Side-chain edits in a minibinder against a ChrR-like cupin domain

The target is a ChrR-like cupin domain-containing protein from Alphaproteobacteria, and the sequence shown may be one domain of a larger protein. The site combines exposed strand residues with two short helical stretches, one of them near the C-terminus. The binder is a helical protein of 92 residues.

Target sequence: MPPPPRQWLEPEWEQVAAGIECKLLATDIERHRVSMLVRLAPGASYPAHTHAGAEELHLLDGELWIDERKLSPGDYNYGAPGASDQRVWSETGCTCVLVTSTKDMLR

Starting binder sequence: NNDNYSEEEILEIVISMLESLLTVKKKIKEVKKELEKDPDNEELLKILEELEEIAEDIIDAIFDFMEKYVKNPELEEELLRIILRYKRKMNQ

Folding the sequences together gives this model.
């Protein structure tokens, strides 16, 4: 039986930009994948960026704008590799799940 | 050359690459600010393109290095937390 001491422990929220925090969930460097929770405070925004790999986003709570597209809870957004978002922001705040390339952690 | 790095050496190497990336990212911000004043400046546009290519090469090098040498899940988690702290620095 594999040892239980490696049970998943609730990670901490880490600030990654003004008003934006992430919580690392699953990581797999070999497969270039990472999943995380992302939380935006009211009025927070993230500027233009280009995806290294595919990005899958599920909005859990609040509202999120990706460029001119508004997402509500339950909505899904797909960012293809090489695609650019000009602005990602929330007026009232939000929480989402993001599954993306590990290399996008530094973009 | 050496196929075995200690965990301390791995940390030092990754942090060194992250510091280089931070420097490049700050330069990119400076060039983008100058381009707002002079959007058709061909020399600045070329410099920006070169800097962004350098940044992407560094990011690739960081993750290629980690994929090759980081086998310990605890070290992996520590390095990813360090990466998030550098993401914050780059966004300041």
């Amino acid at each position: 039986m594999p040892p239980p001491p490696r049970q998943w422990l609730e990670p901490e929220w880490e600030q990654v930009a003004a008003g934006i925090e992430c919580k690392l969930l699953a990581t797999d460097i070999e497969r270039h994948r990472v999943s995380m929770l992302v939380r935006l405070a009211p009025g927070a925004s993230y500027p233009a960026h280009t995806h290294a790999g595919a990005e899958e986003l599920h909005l859990l709570d609040g509202e999120l704008w990706i460029d001119e597209r508004k997402l509500s809870p339950g909505d899904y957004n797909y960012g293809a590799p090489g695609a650019s978002d000009q602005r990602v922001w929330s007026e009232t705040g939000c929480t989402c799940v993001l599954v993306t390339s590990t290399k996008d952690m530094l973009r | 050359n050496n196929d075995n790095y200690s965990e301390e050496e791995i940390l030092e190497i990754v942090i060194s690459m992250l510091e280089s990336l931070l420097t490049v990212k700050k330069k990119i911000k400076e060039v983008k600010k100058e381009l707002e004043k002079d959007p058709d400046n061909e020399e600045l546009l070329k410099i920006l393109e070169e800097l962004e290519e350098i940044a992407e090469d560094i990011i690739d090098a960081i993750f290629d290095f980690m994929e090759k040498y980081v086998k310990n899940p605890e070290l992996e988690e520590e390095l990813l937390r360090i990466i998030l702290r550098y993401k914050r620095k780059m966004n300041q």

In the starting model, binder helix 1 touches target L106, helix 2 runs past target I29, E30 and the stretch from T102 to R107, and helix 3 lies across the strands. Each variant is built on and compared with the parent, the best design up to that point. All structures and outcomes are computed, with each predicted complex assessed at its interface, and none is measured.

The variant I59E+L84A+N91L comes out far behind in the prediction. In the parent, binder I59 rests on target K103 and L106, L84 covers target E14, V16, L24 and M105, and N91 hydrogen-bonds to the backbone of target V16. The variant cannot be placed reliably on the target, so its contacts are unknown. Adding charge at one hydrophobic contact while shrinking another is a plausible cause, but the three edits cannot be separated.

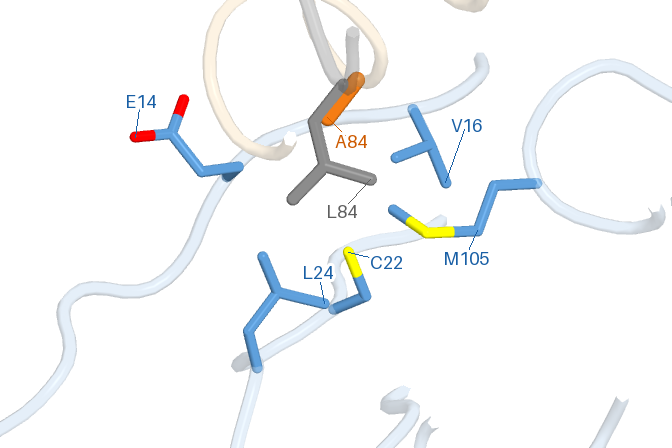
Binder edit L84A near target V16, L24 and M105, with the old side chain in gray, the new one in orange and target residues in blue. In every panel, a dashed line is a polar contact in that particular model; some don't hold up in repeat predictions, and the text doesn't count them.

With E56K+D60N+E67D, predicted binding is reduced. Binder E56 and D60 form salt bridges to target R107 and K103 in the parent, and both disappear when the acids are replaced. The shorter D67 only grazes target I29 and E30, and binder E76 loses its hydrogen bond to target T27. Removing charge partners for two basic residues probably contributes.

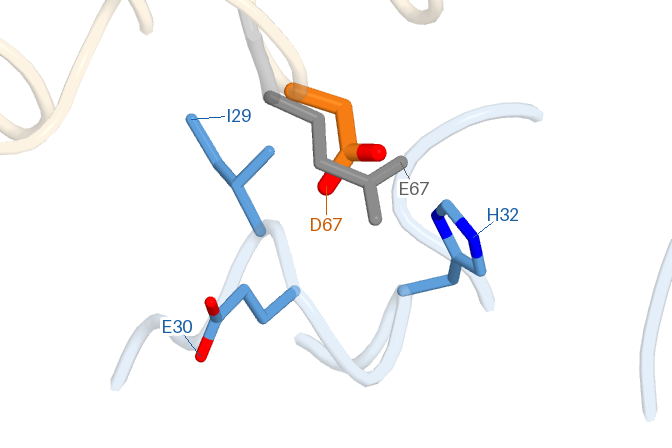
Binder edit E67D beside target I29, E30 and H32.

R81Y+K87M is predicted to be beneficial. Binder R81 hardly reaches target E14, whereas Y81 lies against E14 and L24. M87 gives up the lysine's hydrogen bonds to target Y46 and the backbone of M105 and R107, and packs against V16 and M105. Binder I59 also gains contact with target R107. Added nonpolar contact appears to outweigh the lost bonds, though neither edit is tested alone. Both are carried forward.

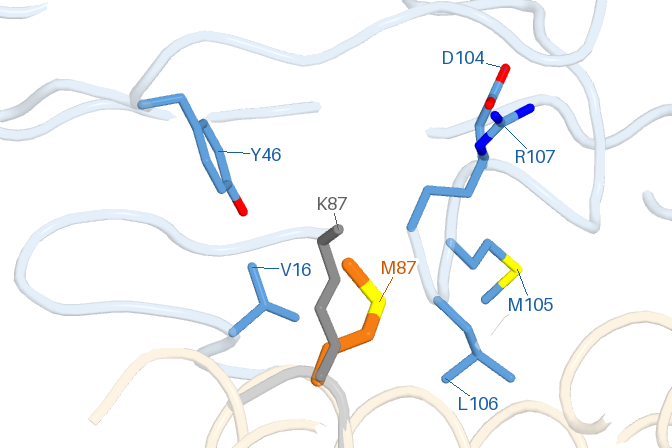
Binder edit K87M among target V16, Y46, M105 and R107.

Predicted affinity falls with K25Y+M90Y. Binder Y25 still hydrogen-bonds to the backbone of target L106, but Y90 loses the methionine's contact with that leucine. Nearby packing shifts: binder I62 gains target L106, for example, while M87 loses target V16. The rigid rings may fit around L106 less well than the flexible side chains they replace.

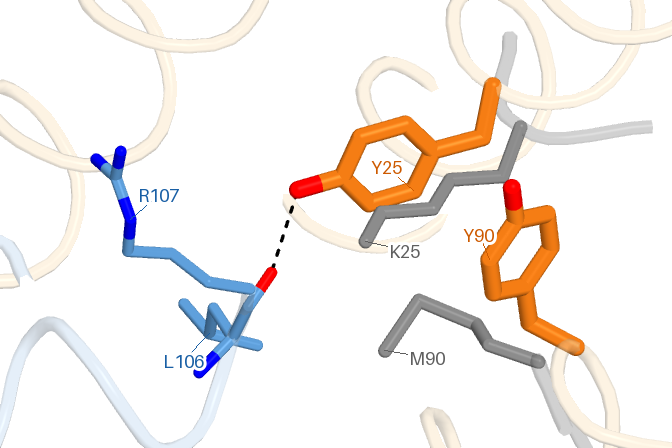
Binder edits K25Y and M90Y near target L106 and R107.

The single edit L80F comes out far ahead in the prediction. Binder L80 touches target L24 and T27, while the larger phenylalanine spans T27, I29, T102 and M105. Binder E67 and V70 also come into contact with target I29. The ring appears to fill a largely nonpolar space between the strands and the C-terminal helix that leucine only partly occupies. F80 enters the parent.

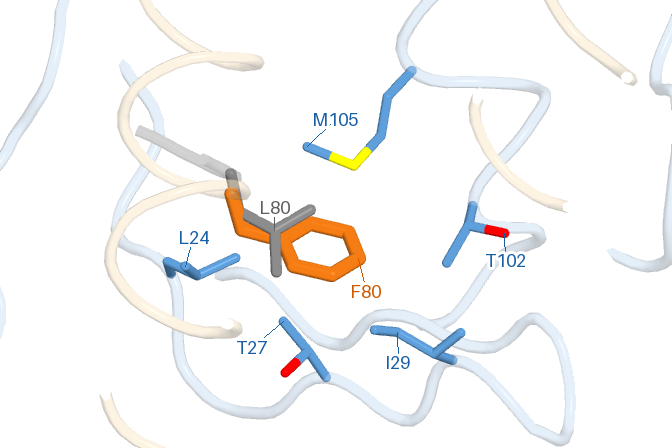
Binder edit L80F with target L24, T27, I29, T102 and M105.

For M66W+E76A+M87L, predicted binding is greatly reduced. Binder W66 loses the methionine's contact with target I29, and A76 still touches I29 but cannot hydrogen-bond to T27. L87 keeps target V16 and M105 and adds L106. Binder D60 switches its salt bridge from target K103 to R107. The losses at 66 and 76 look the likelier causes, although no edit is isolated.

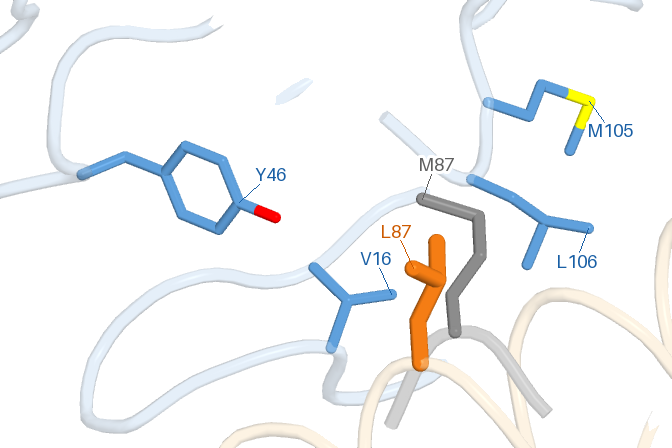
Binder edit M87L with target V16, Y46, M105 and L106.

L21E+K25L+E76R is predicted to be deleterious. Binder E21 and L25 make only marginal contact with target L106, so the packing of L21 and the hydrogen bonds from K25 to the L106 and R107 backbone are gone. Binder R76 retains target I29 but loses the bond to T27. Any of these losses could contribute.

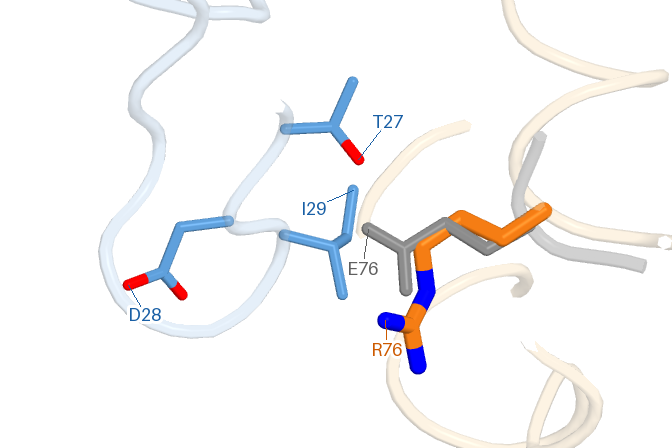
Binder edit E76R beside target T27, D28 and I29.

K25D on its own lowers predicted affinity. The binder's lysine reaches the backbone of target L106 and R107, whereas aspartate makes no lasting contact. It is probably too short, and its carboxylate cannot donate hydrogen bonds to backbone oxygens.

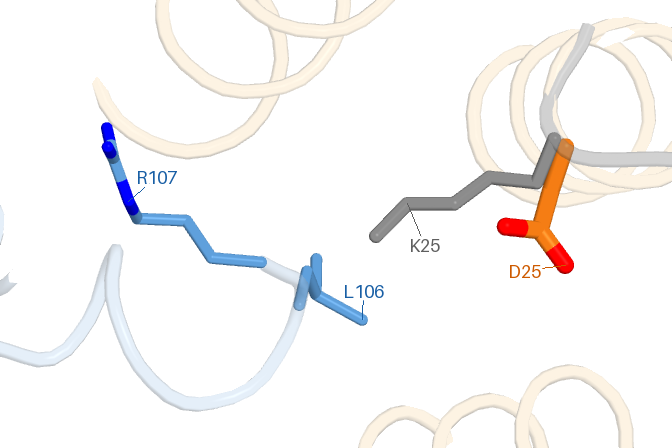
Binder edit K25D near target L106 and R107.

With E49K+E56D, predicted binding is essentially unchanged. Binder position 49 stays clear of the target with either charge, and D56 preserves the salt bridge from E56 to target R107. The shorter acid seems to serve about as well, and the parent is retained.

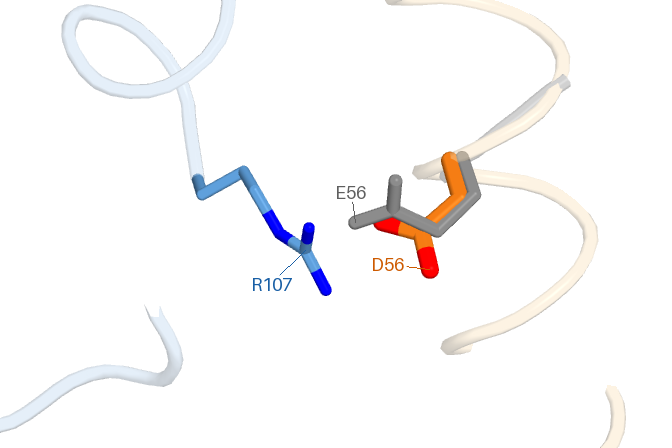
Binder edit E56D beside target R107.

E7D+S20Q+E67V comes out ahead in the prediction. Binder positions 7 and 20 have no consistent target contact before or after, and V67 touches target I29 and E30 just as E67 does. Valine may help by removing an acid next to target E30 and offering I29 a nonpolar neighbor, but the contacts do not establish which edit matters. All three are carried forward.

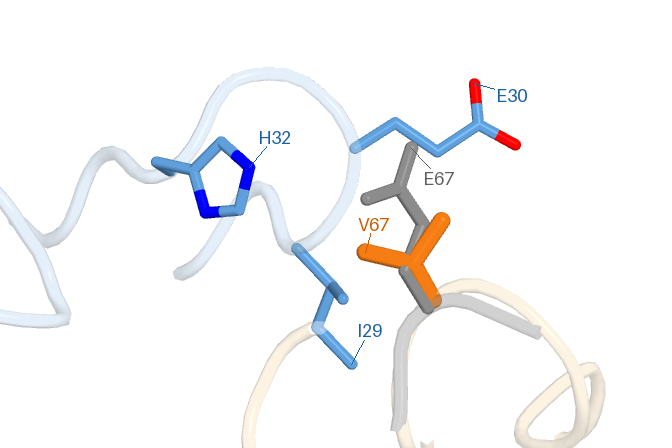
Binder edit E67V beside target I29, E30 and H32.

Predicted affinity falls sharply with E76S+F80R+Y81L. Binder R80 keeps target L24 and T27 and hydrogen-bonds to the latter, but loses the phenylalanine's contacts with I29, T102 and M105. S76 loses its predecessor's bond to target T27, and L81 does not maintain the tyrosine's contacts with target E14 and L24. The new hydrogen bond appears to be poor compensation for so much lost packing.

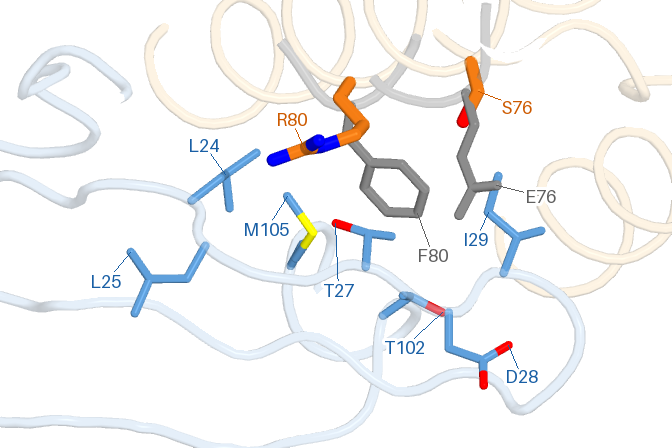
Binder edits F80R and E76S with target L24, T27, I29, T102 and M105.

For L21F+F63Y, predicted binding is reduced. Binder F21 still contacts target L106, and Y63 retains target T102, K103 and L106 while adding a hydrogen bond to the T102 backbone. However, binder K25 loses its bonds to the backbone of target L106 and R107. The added bulk may displace the target's C-terminus, costing more than the new bond supplies.

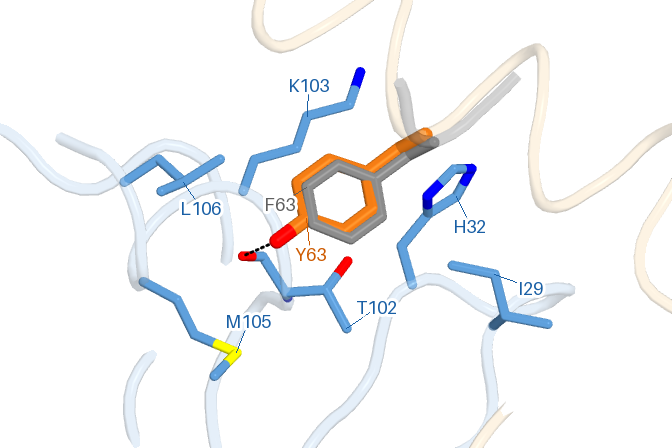
Binder edit F63Y with target T102, K103 and L106.

N91M is predicted to be neutral. Binder N91 hydrogen-bonds to the backbone of target V16 and touches A17, while methionine drops the bond and lies against A17, Y46 and P47. The extra packing seems to offset the lost bond, and the parent keeps N91.

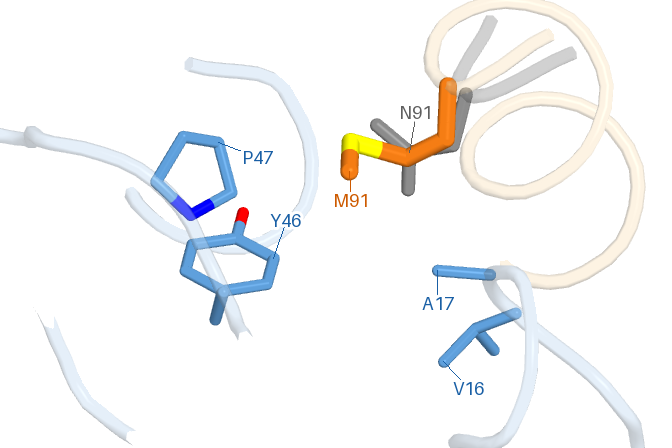
Binder edit N91M with target V16, A17, Y46 and P47.

V70L leaves predicted affinity about level and is not adopted. Binder V70, in the loop between helices 2 and 3, rests against target I29, whereas leucine only brushes it. This peripheral contact probably contributes little.

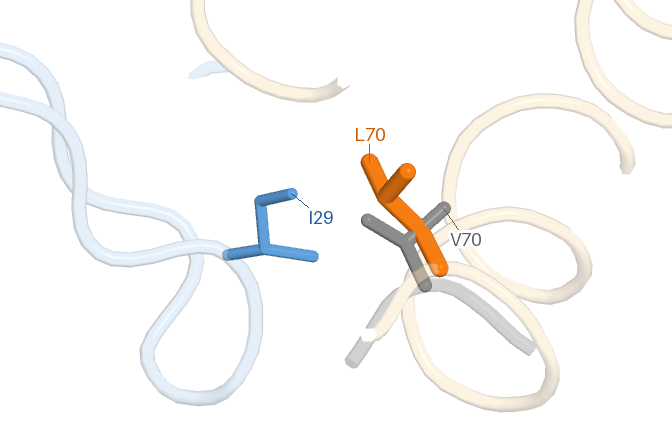
Binder edit V70L beside target I29.

I59R is predicted to be strongly deleterious. Binder I59 packs against target K103, L106 and R107. Arginine keeps the last two and hydrogen-bonds to the L106 backbone, but it loses K103 and brings a positive charge close to R107. Binder K25 also loses its bond to target L106. Charge repulsion and the loss of a compact hydrophobic side chain are the likely causes.

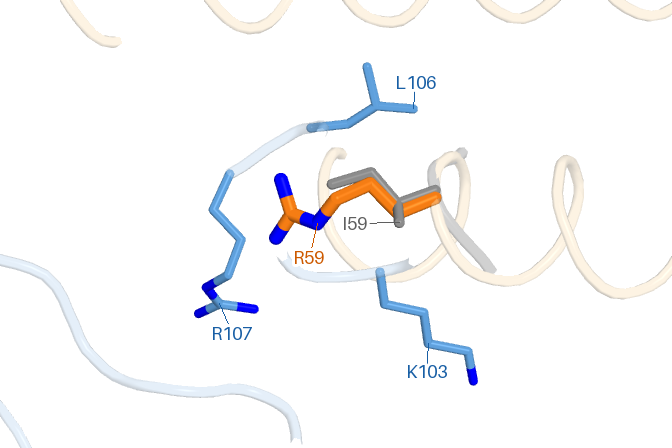
Binder edit I59R among target K103, L106 and R107.

M66Q+E76Y comes out far behind in the prediction. Binder Q66 exchanges packing against target I29 for a hydrogen bond to T102. Y76 spreads over target T27, I29, H32 and V34 but lacks the glutamate's bond to T27. Binder F80 leaves target T27, I29 and T102 for V34 and M36, which suggests that the new contacts come at the expense of that ring's fit.

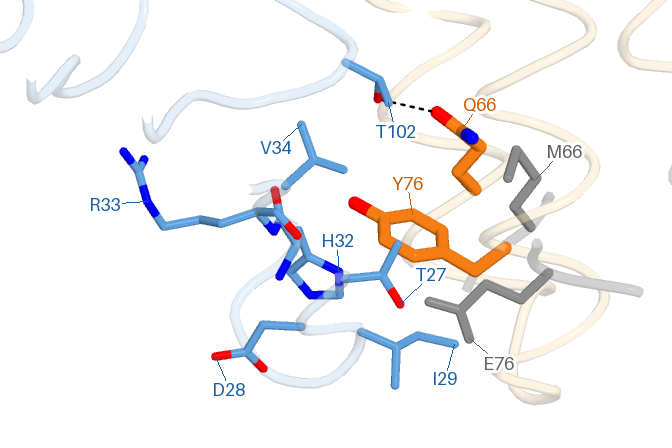
Binder edits E76Y and M66Q with target T27, I29, H32, V34 and T102.

With D60F, predicted affinity falls. Binder F60 lies against target K103 but cannot form the aspartate's salt bridge. Because this edit stands alone, it suggests that the lysine is better served by a charge partner than by a ring.

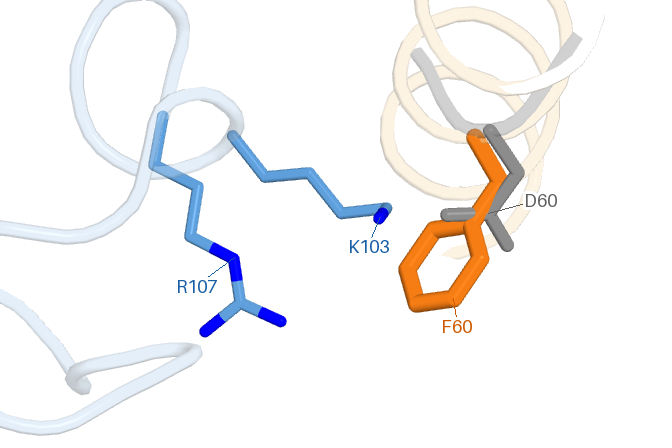
Binder edit D60F beside target K103 and R107.

The best design overall carries E7D+S20Q+E67V+L80F+Y81 and M87, the last two from R81Y+K87M. Its interface is modelled with confidence, and its predicted binding is greatly improved over the starting design.

Final binder sequence: NNDNYSDEEILEIVISMLEQLLTVKKKIKEVKKELEKDPDNEELLKILEELEEIAEDIIDAIFDFMVKYVKNPELEEELFYIILRYMRKMNQ

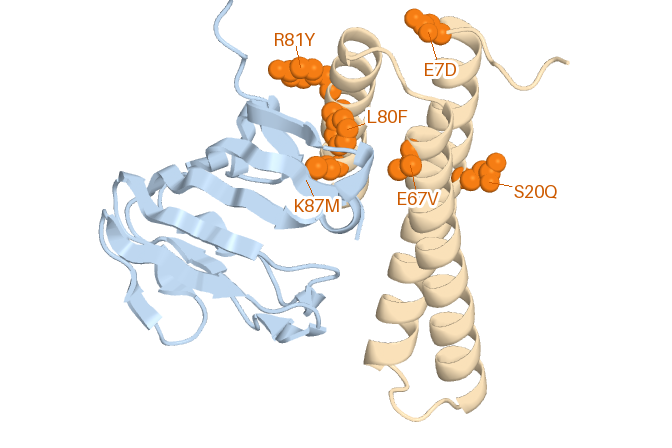
The final complex, with the target in pale blue, the binder in pale orange and side chains that differ from the start as orange spheres.

The predictions favor a hydrophobic center with polar partners around it. The clearest gain comes from phenylalanine at binder position 80, which in the final model bridges target L24, T27, I29, T102 and M105. Binder Y81 and M87, favored as a pair, extend the packing over the strands alongside L84. Target L106 is surrounded by nonpolar binder residues L18, L21, I59, F63, I83 and M90, while target I29 is met by binder M66 and V67.

Among the polar contacts, the predictions favor lysine at binder position 25 for the target's C-terminal backbone, aspartate at 60 for target K103, and either acid at 56 for target R107. Binder E76, which bonds to target T27, appears worth keeping, since every variant replacing it comes out behind, although always with other edits present. Binder positions 49, 70 and 91 tolerate the substitutions tried. The predictions disfavor charged side chains at binder positions 59 and 80, and larger rings that disturb neighboring contacts. An added hydrogen bond does not rescue variants that disrupt the central packing or the hold on the target's C-terminus.